# Nanobody substitutions at the surface of a Vibrio photolyase

The target was deoxyribodipyrimidine photo-lyase from Vibrio, a light-driven DNA repair enzyme, and the sequence used may cover only one domain. The site comprised a helical face and the strand beside it.

Target sequence: MKLVWLRRDLRAVDNAALNEALISGEPVCALFVATPQQWQQHDLAPIQADLIYRRLFALQEELSALNVPLLYREVATFADSVDAVQQVAVASGAKQVLANRDYELNEQKRDALAAERLQQHGIDWHSFDDKCVMAPGSV

Starting nanobody (VHH, 117 residues): EVQLVESGGGLVQTGGSLRLSCTASGSLSEFFLMGWYRQVPGTQYELVAGIAGNSHTFYEDSVKGRFTISRDNAKNTLYLQMNSLKPEDTGMYYCAGWTYDVFTRSWGQGTQVTVSS

The predicted pose of the binder on its target:
Amino acid sequence: MKLVWLRRDLRAVDNAALNEALISGEPVCALFVATPQQWQQHDLAPIQADLIYRRLFALQEELSALNVPLLYREVATFADSVDAVQQVAVASGAKQVLANRDYELNEQKRDALAAERLQQHGIDWHSFDDKCVMAPGSV
Amino acid sequence: EVQLVESGGGLVQTGGSLRLSCTASGSLSEFFLMGWYRQVPGTQYELVAGIAGNSHTFYEDSVKGRFTISRDNAKNTLYLQMNSLKPEDTGMYYCAGWTYDVFTRSWGQGTQVTVSS
Repeated sequence: MKLVWLRRDLRAVDNAALNEALISGEPVCALFVATPQQWQQHDLAPIQADLIYRRLFALQEELSALNVPLLYREVATFADSVDAVQQVAVASGAKQVLANRDYELNEQKRDALAAERLQQHGIDWHSFDDKCVMAPGSV
Repeated sequence: EVQLVESGGGLVQTGGSLRLSCTASGSLSEFFLMGWYRQVPGTQYELVAGIAGNSHTFYEDSVKGRFTISRDNAKNTLYLQMNSLKPEDTGMYYCAGWTYDVFTRSWGQGTQVTVSS
């Protein structure tokens, strides 16, 4: 089983991590982890949060057509996001977690922590350069 | 297993109002993110309105200002108040949402909304 951790890349089309996960024909799940309290603390515009939530409902339909379940978690902070991904990956029996790279410093630190914790559970971390990126809160 | 059942549809004239209800067999409070979809036969489902666990609401642009989503955890019910209805609002309406990991859509049937000109 392969787990695709979606962050800013809330789409089923031209998604490098998702495409790579689907190649083997193994079962694939996708995960989004929302941090609404942290969004508010960092002055995320309300219209950007609305776009994320609306995109999730559209993405659910897109992924359902690919037989990819979309899993949802809601946590408070970036550190809690890593814990949520680890818990889902372990509980689902995932051997790999795949994600498209984020290039911002805090996101890179979050991803490095995720890779380290997943490795401690024998779960591989794979990241991809995604040429068609739709970030959370973007149109 | 939580089941969702919607009701409250019907035939109404343009400019009229309807209130849809979605009742959960389990606890509605277990849903972090819920919404109402609609479908005209032969088309894709489209999100109409949603509500997040912190009571933050969001709407498809064509219904904003006319529709109001709300939830009452004590009554175990999600509502969609639909005002100023237009013929383009005609369709089958479904409720859905996520409980932790699981996306749940209403059990099979939907509630029909028909808006006559």

All structures and binding outcomes were computed from models of the complex rather than measured. Numbering runs sequentially along each chain, without an antibody scheme. Every substitution was in the binder, and each variant was compared with its parent, the best design up to that point.

In the starting model, the binder's CDR1, CDR2 and framework covered the target's Tyr53 and Phe57, while CDR3 reached across to the strand around the target's Tyr72.

## The helical face

The Leu33Val, Tyr59Trp and Arg105Thr variant was predicted to come out far behind the parent, and no reliable pose was found. In the parent, the binder's Leu33 had packed against the target's Tyr53, Phe57 and Tyr72, Tyr59 had grazed the target's Arg54, and Arg105 had formed a salt bridge with the target's Glu61. Valine has less reach than leucine and threonine has no charge, so either could have mattered.

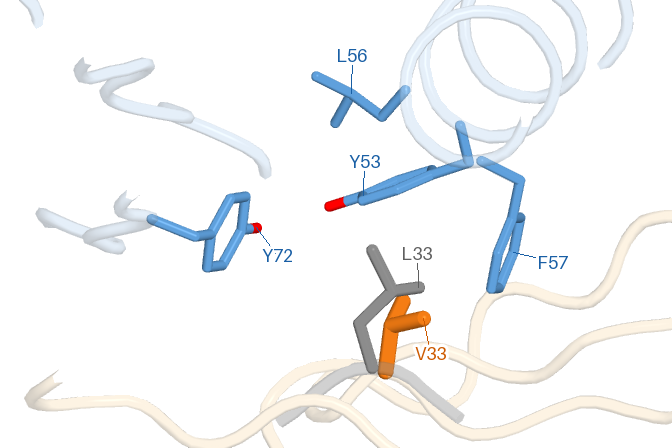
Leu33Val near the target's Tyr53, Phe57 and Tyr72, with the old side chain gray, the new one orange and target residues blue. Dashes in these pictures mark polar contacts in a single prediction; the discussion ignores those that don't recur across predictions.

Gly35Arg, Phe58Tyr and Phe103Leu together gave much weaker predicted binding, again without a dependable pose. The binder's Gly35 in CDR1 had just reached the target's Phe57, against which both replaced phenylalanines had packed. A long, charged arginine may have crowded this nonpolar patch, although its effect was not isolated.

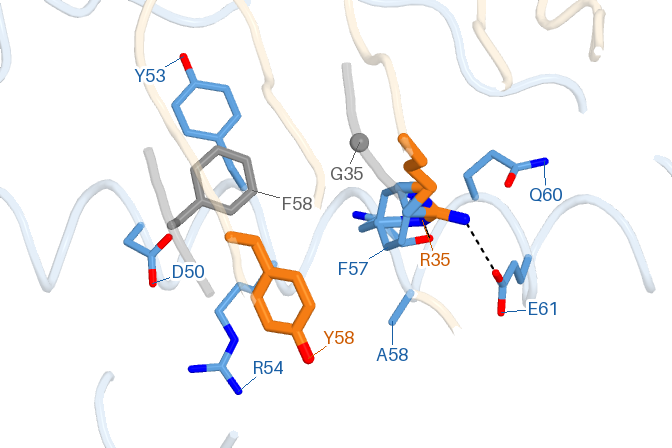
Phe58Tyr and Gly35Arg near the target's Asp50, Tyr53, Arg54 and Phe57.

With Arg105Ile alone, the modelled binder ended up binding far worse and had no trustworthy placement. Isoleucine could not maintain the CDR3 salt bridge to the target's Glu61, which suggested that this design relied on it.

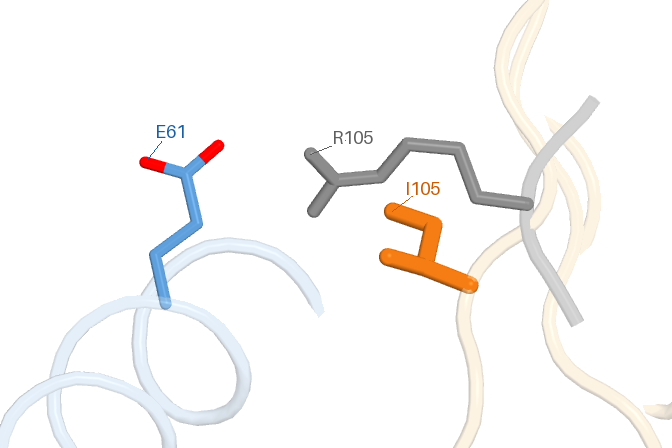
Arg105Ile beside the target's Glu61.

Computation placed the Ala52Ile, His56Ile and Phe58Glu variant far below the parent, with its pose unresolved. All three original CDR2 residues had packed on the target's Tyr53, and His56 had hydrogen-bonded to the target's Asp50. The substitutions removed that bonding group and put a negative charge where Phe58 had lain against Asp50, both plausible penalties.

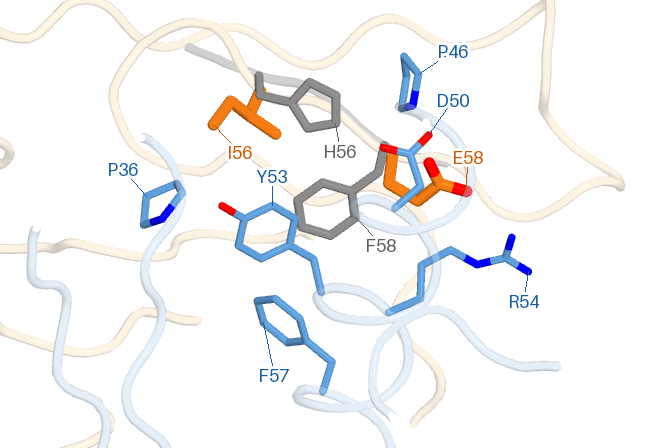
Phe58Glu and His56Ile laid onto the parent's pose, near the target's Asp50, Tyr53, Arg54 and Phe57.

## CDR3 between helix and strand

With Val102Ala, the target was predicted to be held more tightly, and this variant became the parent. Neither side chain made a steady contact, and the salt bridge from the binder's Asp101 to the target's Arg73 disappeared. The contacts did not explain the gain.

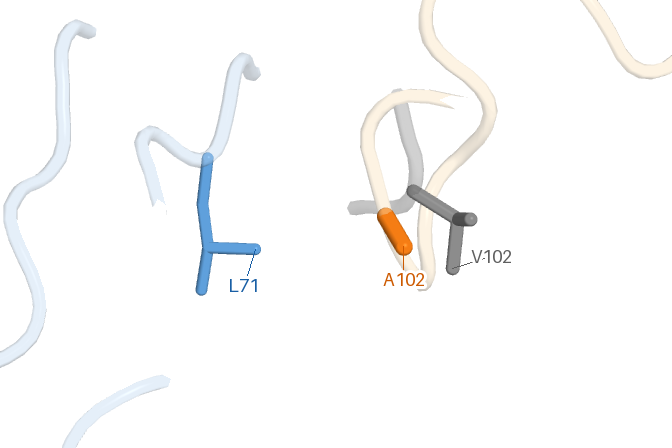
Val102Ala near the target's Leu71.

Predicted recognition deteriorated with Trp98Ile, Phe103Arg and Arg105Ile. The binder's Trp98 had spanned the target's Leu56, Phe57, Gln60, Leu70 and Tyr72 and hydrogen-bonded to the Leu70 backbone. The variant docked differently, with Ile98 on the target's Gln48, Leu51 and Ile52, Ile105 on its Leu44, Ile47 and Gln48, and Arg103 making only glancing contact. Replacing these CDR3 anchors together apparently let the loop settle on another greasy patch.

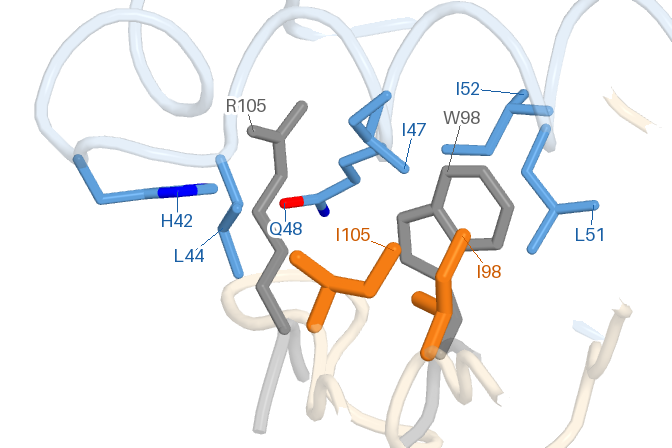
Trp98Ile and Arg105Ile near the target's Leu44, Ile47, Gln48, Leu51 and Ile52, with the old binder laid onto the new pose.

The Asp101Val, Phe103Arg and Thr104Arg variant was expected to fall far behind the parent. Binder position 103 left the target's Phe57 and Gln60 for Pro69, while Val101 and Arg104 found no steady partner. The binder's Leu33 lost the target's Tyr53 and Tyr72, and its Leu47 lost the target's Arg54. New contacts from CDR1 and CDR2 apparently did not compensate.

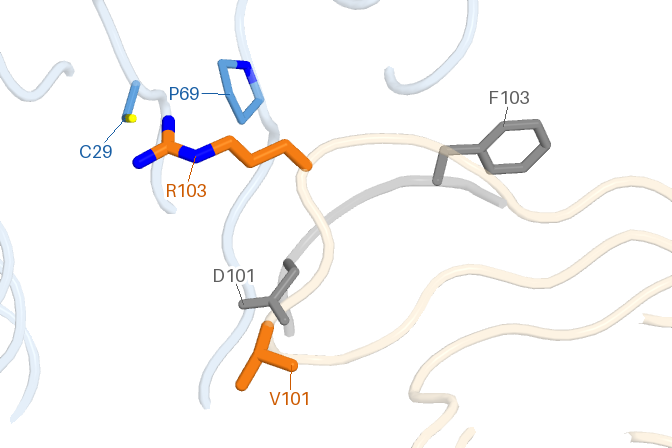
Phe103Arg and Asp101Val with the target's Cys29 and Pro69, the old binder laid onto the new pose.

Tyr100Asp, Phe103Leu and Arg105Leu produced much weaker modelled binding. The binder's Asp100 formed a salt bridge with the target's Arg73, replacing the tyrosine's packing and backbone hydrogen bond. Leu103 moved toward the target's Ser64 and the Asn67 to Pro69 segment, and Leu105 traded the salt bridge for packing on the target's Phe57 and Glu61. The binder's Leu33 and Trp98 both lost the target's Tyr72, which may have outweighed the new contacts.

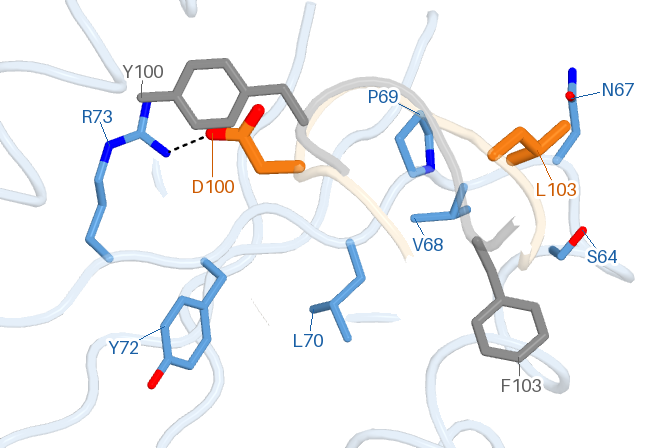
Phe103Leu and Tyr100Asp near the target's Ser64, Pro69, Tyr72 and Arg73, with the old binder laid onto the new pose.

With Gly53Asn, Trp98Ile and Phe103Arg, the binder ended up binding better in the model, and all three were carried forward. Its smaller Ile98 kept only the target's Phe57 and Gln60, while Arg103 packed on the target's Pro69 and made a backbone hydrogen bond to Ser64. The binder's Asn53 had no steady contact, but nearby Asn54 and His56 gained hydrogen bonds to the target's Tyr53 and Asp50 backbone, respectively. The binder's Leu33 lost the target's Tyr72, and Tyr100 lost Arg73. Both CDR3 substitutions had fared worse alongside Arg105Ile, so their value probably depended on context.

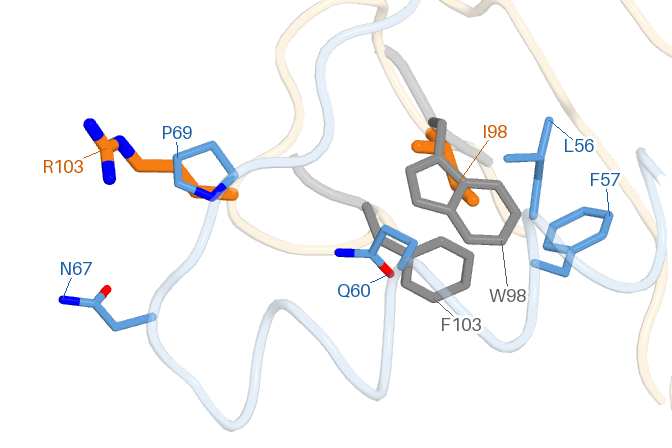
Trp98Ile and Phe103Arg near the target's Phe57, Gln60 and Pro69, with the old binder laid onto the new pose.

## Polar contacts of CDR2 and CDR3

Retested alone in this parent, Arg105Ile was computed to lie far below it, without a credible pose. The arginine had by then been packing on the target's Phe57 and hydrogen-bonding to its backbone and to Gln60. An isoleucine side chain could supply neither bond.

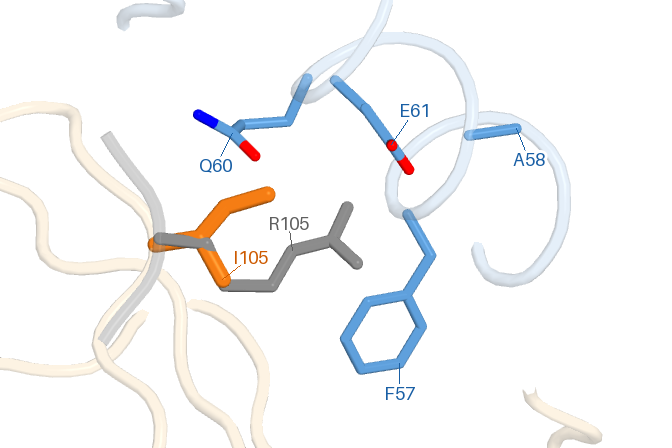
Arg105Ile laid onto the parent's pose, near the target's Phe57, Gln60 and Glu61.

With Gly50Ser, Asn54Asp and Asp101Pro, the target was expected to be held far more weakly, and no pose was convincing. The binder's Gly50 had lacked a steady contact, but its Asn54 had bonded to the target's Tyr53 and lain against Glu74, which could repel an aspartate. Proline removed the side chain that, in this parent, packed on the target's Leu71 and paired with Arg73, and it may also have distorted CDR3.

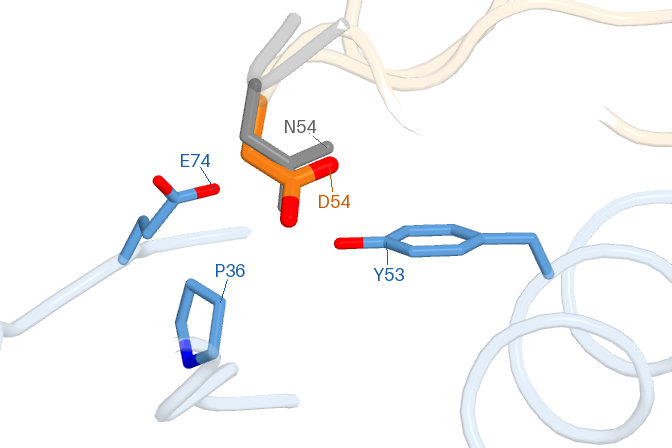
Asn54Asp laid onto the parent's pose, near the target's Tyr53 and Glu74.

Predicted recognition improved with Asp101Val, Thr104Arg and Arg105Ile, and this variant became the parent. The binder's Val101 gave up the salt bridge but kept a nonpolar contact with the target's Leu71. Ile105 packed on the target's Phe57, Gln60 and Glu61, Arg104 only brushed Gln60 and Ser64, and the binder's Ala102 gained a backbone hydrogen bond to Gln60. Each substitution had appeared in a poorer variant, so the combination seemed to matter, perhaps because Arg104 preserved the loop's positive charge.

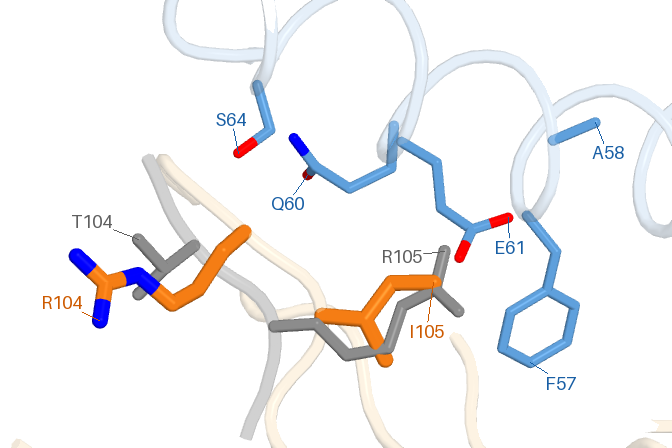
Arg105Ile and Thr104Arg near the target's Phe57, Gln60, Glu61 and Ser64.

## Side-chain packing in CDR1 and CDR3

The Leu33Ala, Ala102Ser and Arg104Gly variant came out behind the parent in the prediction. In CDR1, Ala33 still touched the target's Phe57 but no longer reached Tyr53. The binder's Ser102 kept a hydrogen bond to the target's Gln60 and the backbone pairing with Leu70, and position 104 remained peripheral. Reduced packing was the most visible cost, though glycine may also have loosened the loop.

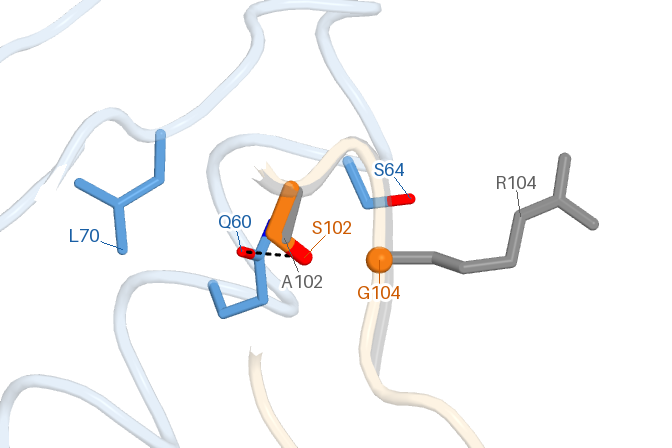
Ala102Ser and Arg104Gly near the target's Gln60, Ser64 and Leu70.

Ile98Leu, Arg103Gly and Arg104Gly gave much weaker predicted binding. The binder's Leu98 kept the target's Phe57 and Gln60, but Gly103 lost Ser64 and Pro69. The backbone bond from the binder's Tyr100 to the target's Tyr72 also vanished, as did packing of Val101 on the target's Leu71 and of Phe32 on Leu56. Adjacent glycines may have left CDR3 too flexible to stay along the strand.

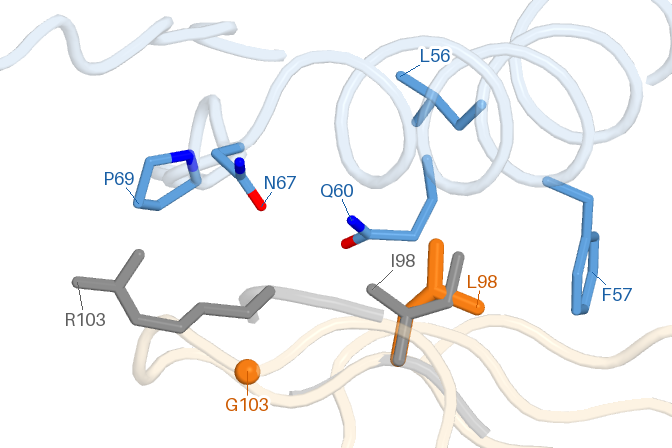
Ile98Leu and Arg103Gly near the target's Phe57, Gln60 and Pro69.

With Phe32Trp, the modelled binder ended up binding worse. The larger CDR1 ring added the target's Leu70 to its contacts with Leu56 and Tyr72, and the binder's Arg103 gained a backbone bond to Gln60. However, the binder's Tyr100 and Val101 lost their backbone bond and packing, respectively, along the strand, and its His56 lost the target's Pro46. The extra bulk probably displaced the neighboring loops.

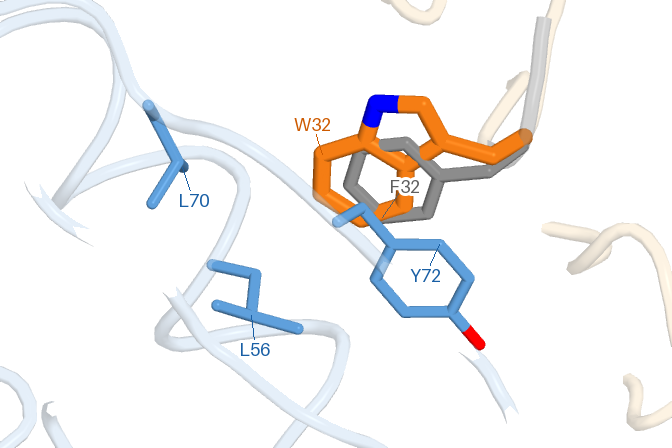
Phe32Trp against the target's Leu56, Leu70 and Tyr72.

Computation put the Leu33Tyr, Asn53Lys and Arg103Phe variant far below the parent, with no reliable pose. In the parent, the binder's Leu33 had fitted against the target's Tyr53 and Phe57, Asn53 had hydrogen-bonded to the target's Glu74, and Arg103 had engaged Ser64 and Pro69. Lysine could in principle pair with Glu74, but it or either ring may have fitted poorly, and their effects could not be separated.

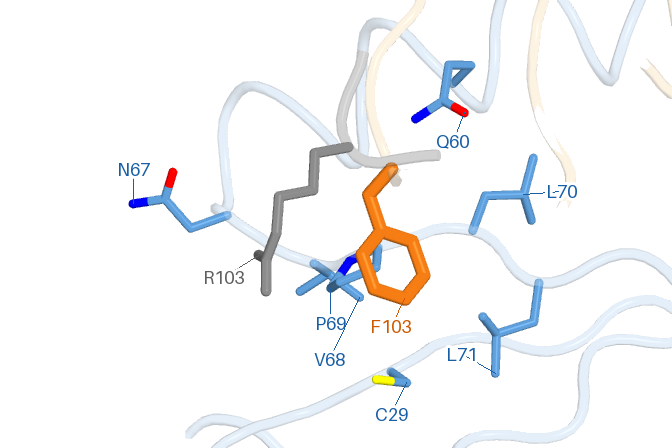
Arg103Phe laid onto the parent's pose, near the target's Gln60, Asn67 and Pro69.

## The interface as a whole

The best design carried Gly53Asn, Trp98Ile, Asp101Val, Val102Ala, Phe103Arg, Thr104Arg and Arg105Ile. It was predicted to bind far better than the starting nanobody, with a confidently modelled interface.

Final sequence: EVQLVESGGGLVQTGGSLRLSCTASGSLSEFFLMGWYRQVPGTQYELVAGIANNSHTFYEDSVKGRFTISRDNAKNTLYLQMNSLKPEDTGMYYCAGITYVARRISWGQGTQVTVSS

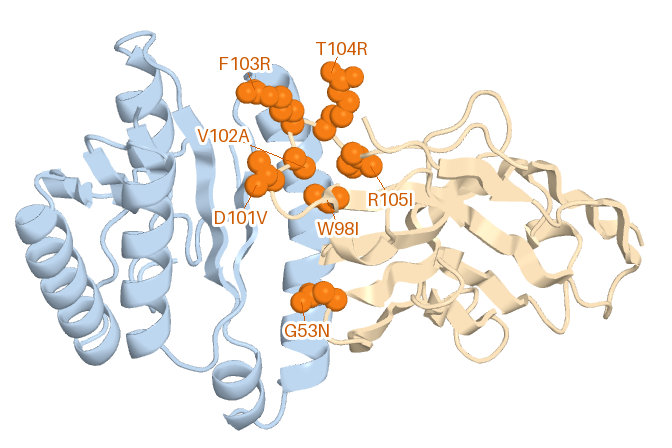
The final complex, with the target pale blue, the binder pale orange and side chains that differ from the start as orange spheres.

The predictions favored nonpolar and aromatic cover over the target's Tyr53 and Phe57, supplied by the binder's Leu33, Tyr37, Leu47, Ala52, Phe58, Ile98 and Ile105. Phenylalanine suited binder position 32, against the target's Leu56 and Tyr72. The target's acidic Asp50 and Glu74 were met by hydrogen-bonding side chains, the binder's His56, Asn53 and Asn54.

In CDR3, the predictions favored backbone pairing of Tyr100 and Ala102 with the target's Tyr72 and Leu70, with Val101 on the target's Leu71 and Arg103 over its Pro69. Binder position 105 preferred arginine until isoleucine arrived together with Val101 and Arg104, so it should not be changed in isolation. Extra bulk at binder position 32 was disfavored. On the less direct evidence of combined substitutions, so were resizing Leu33, placing acidic residues near the target's Asp50 or Glu74, and introducing glycine or proline into this stretch of CDR3.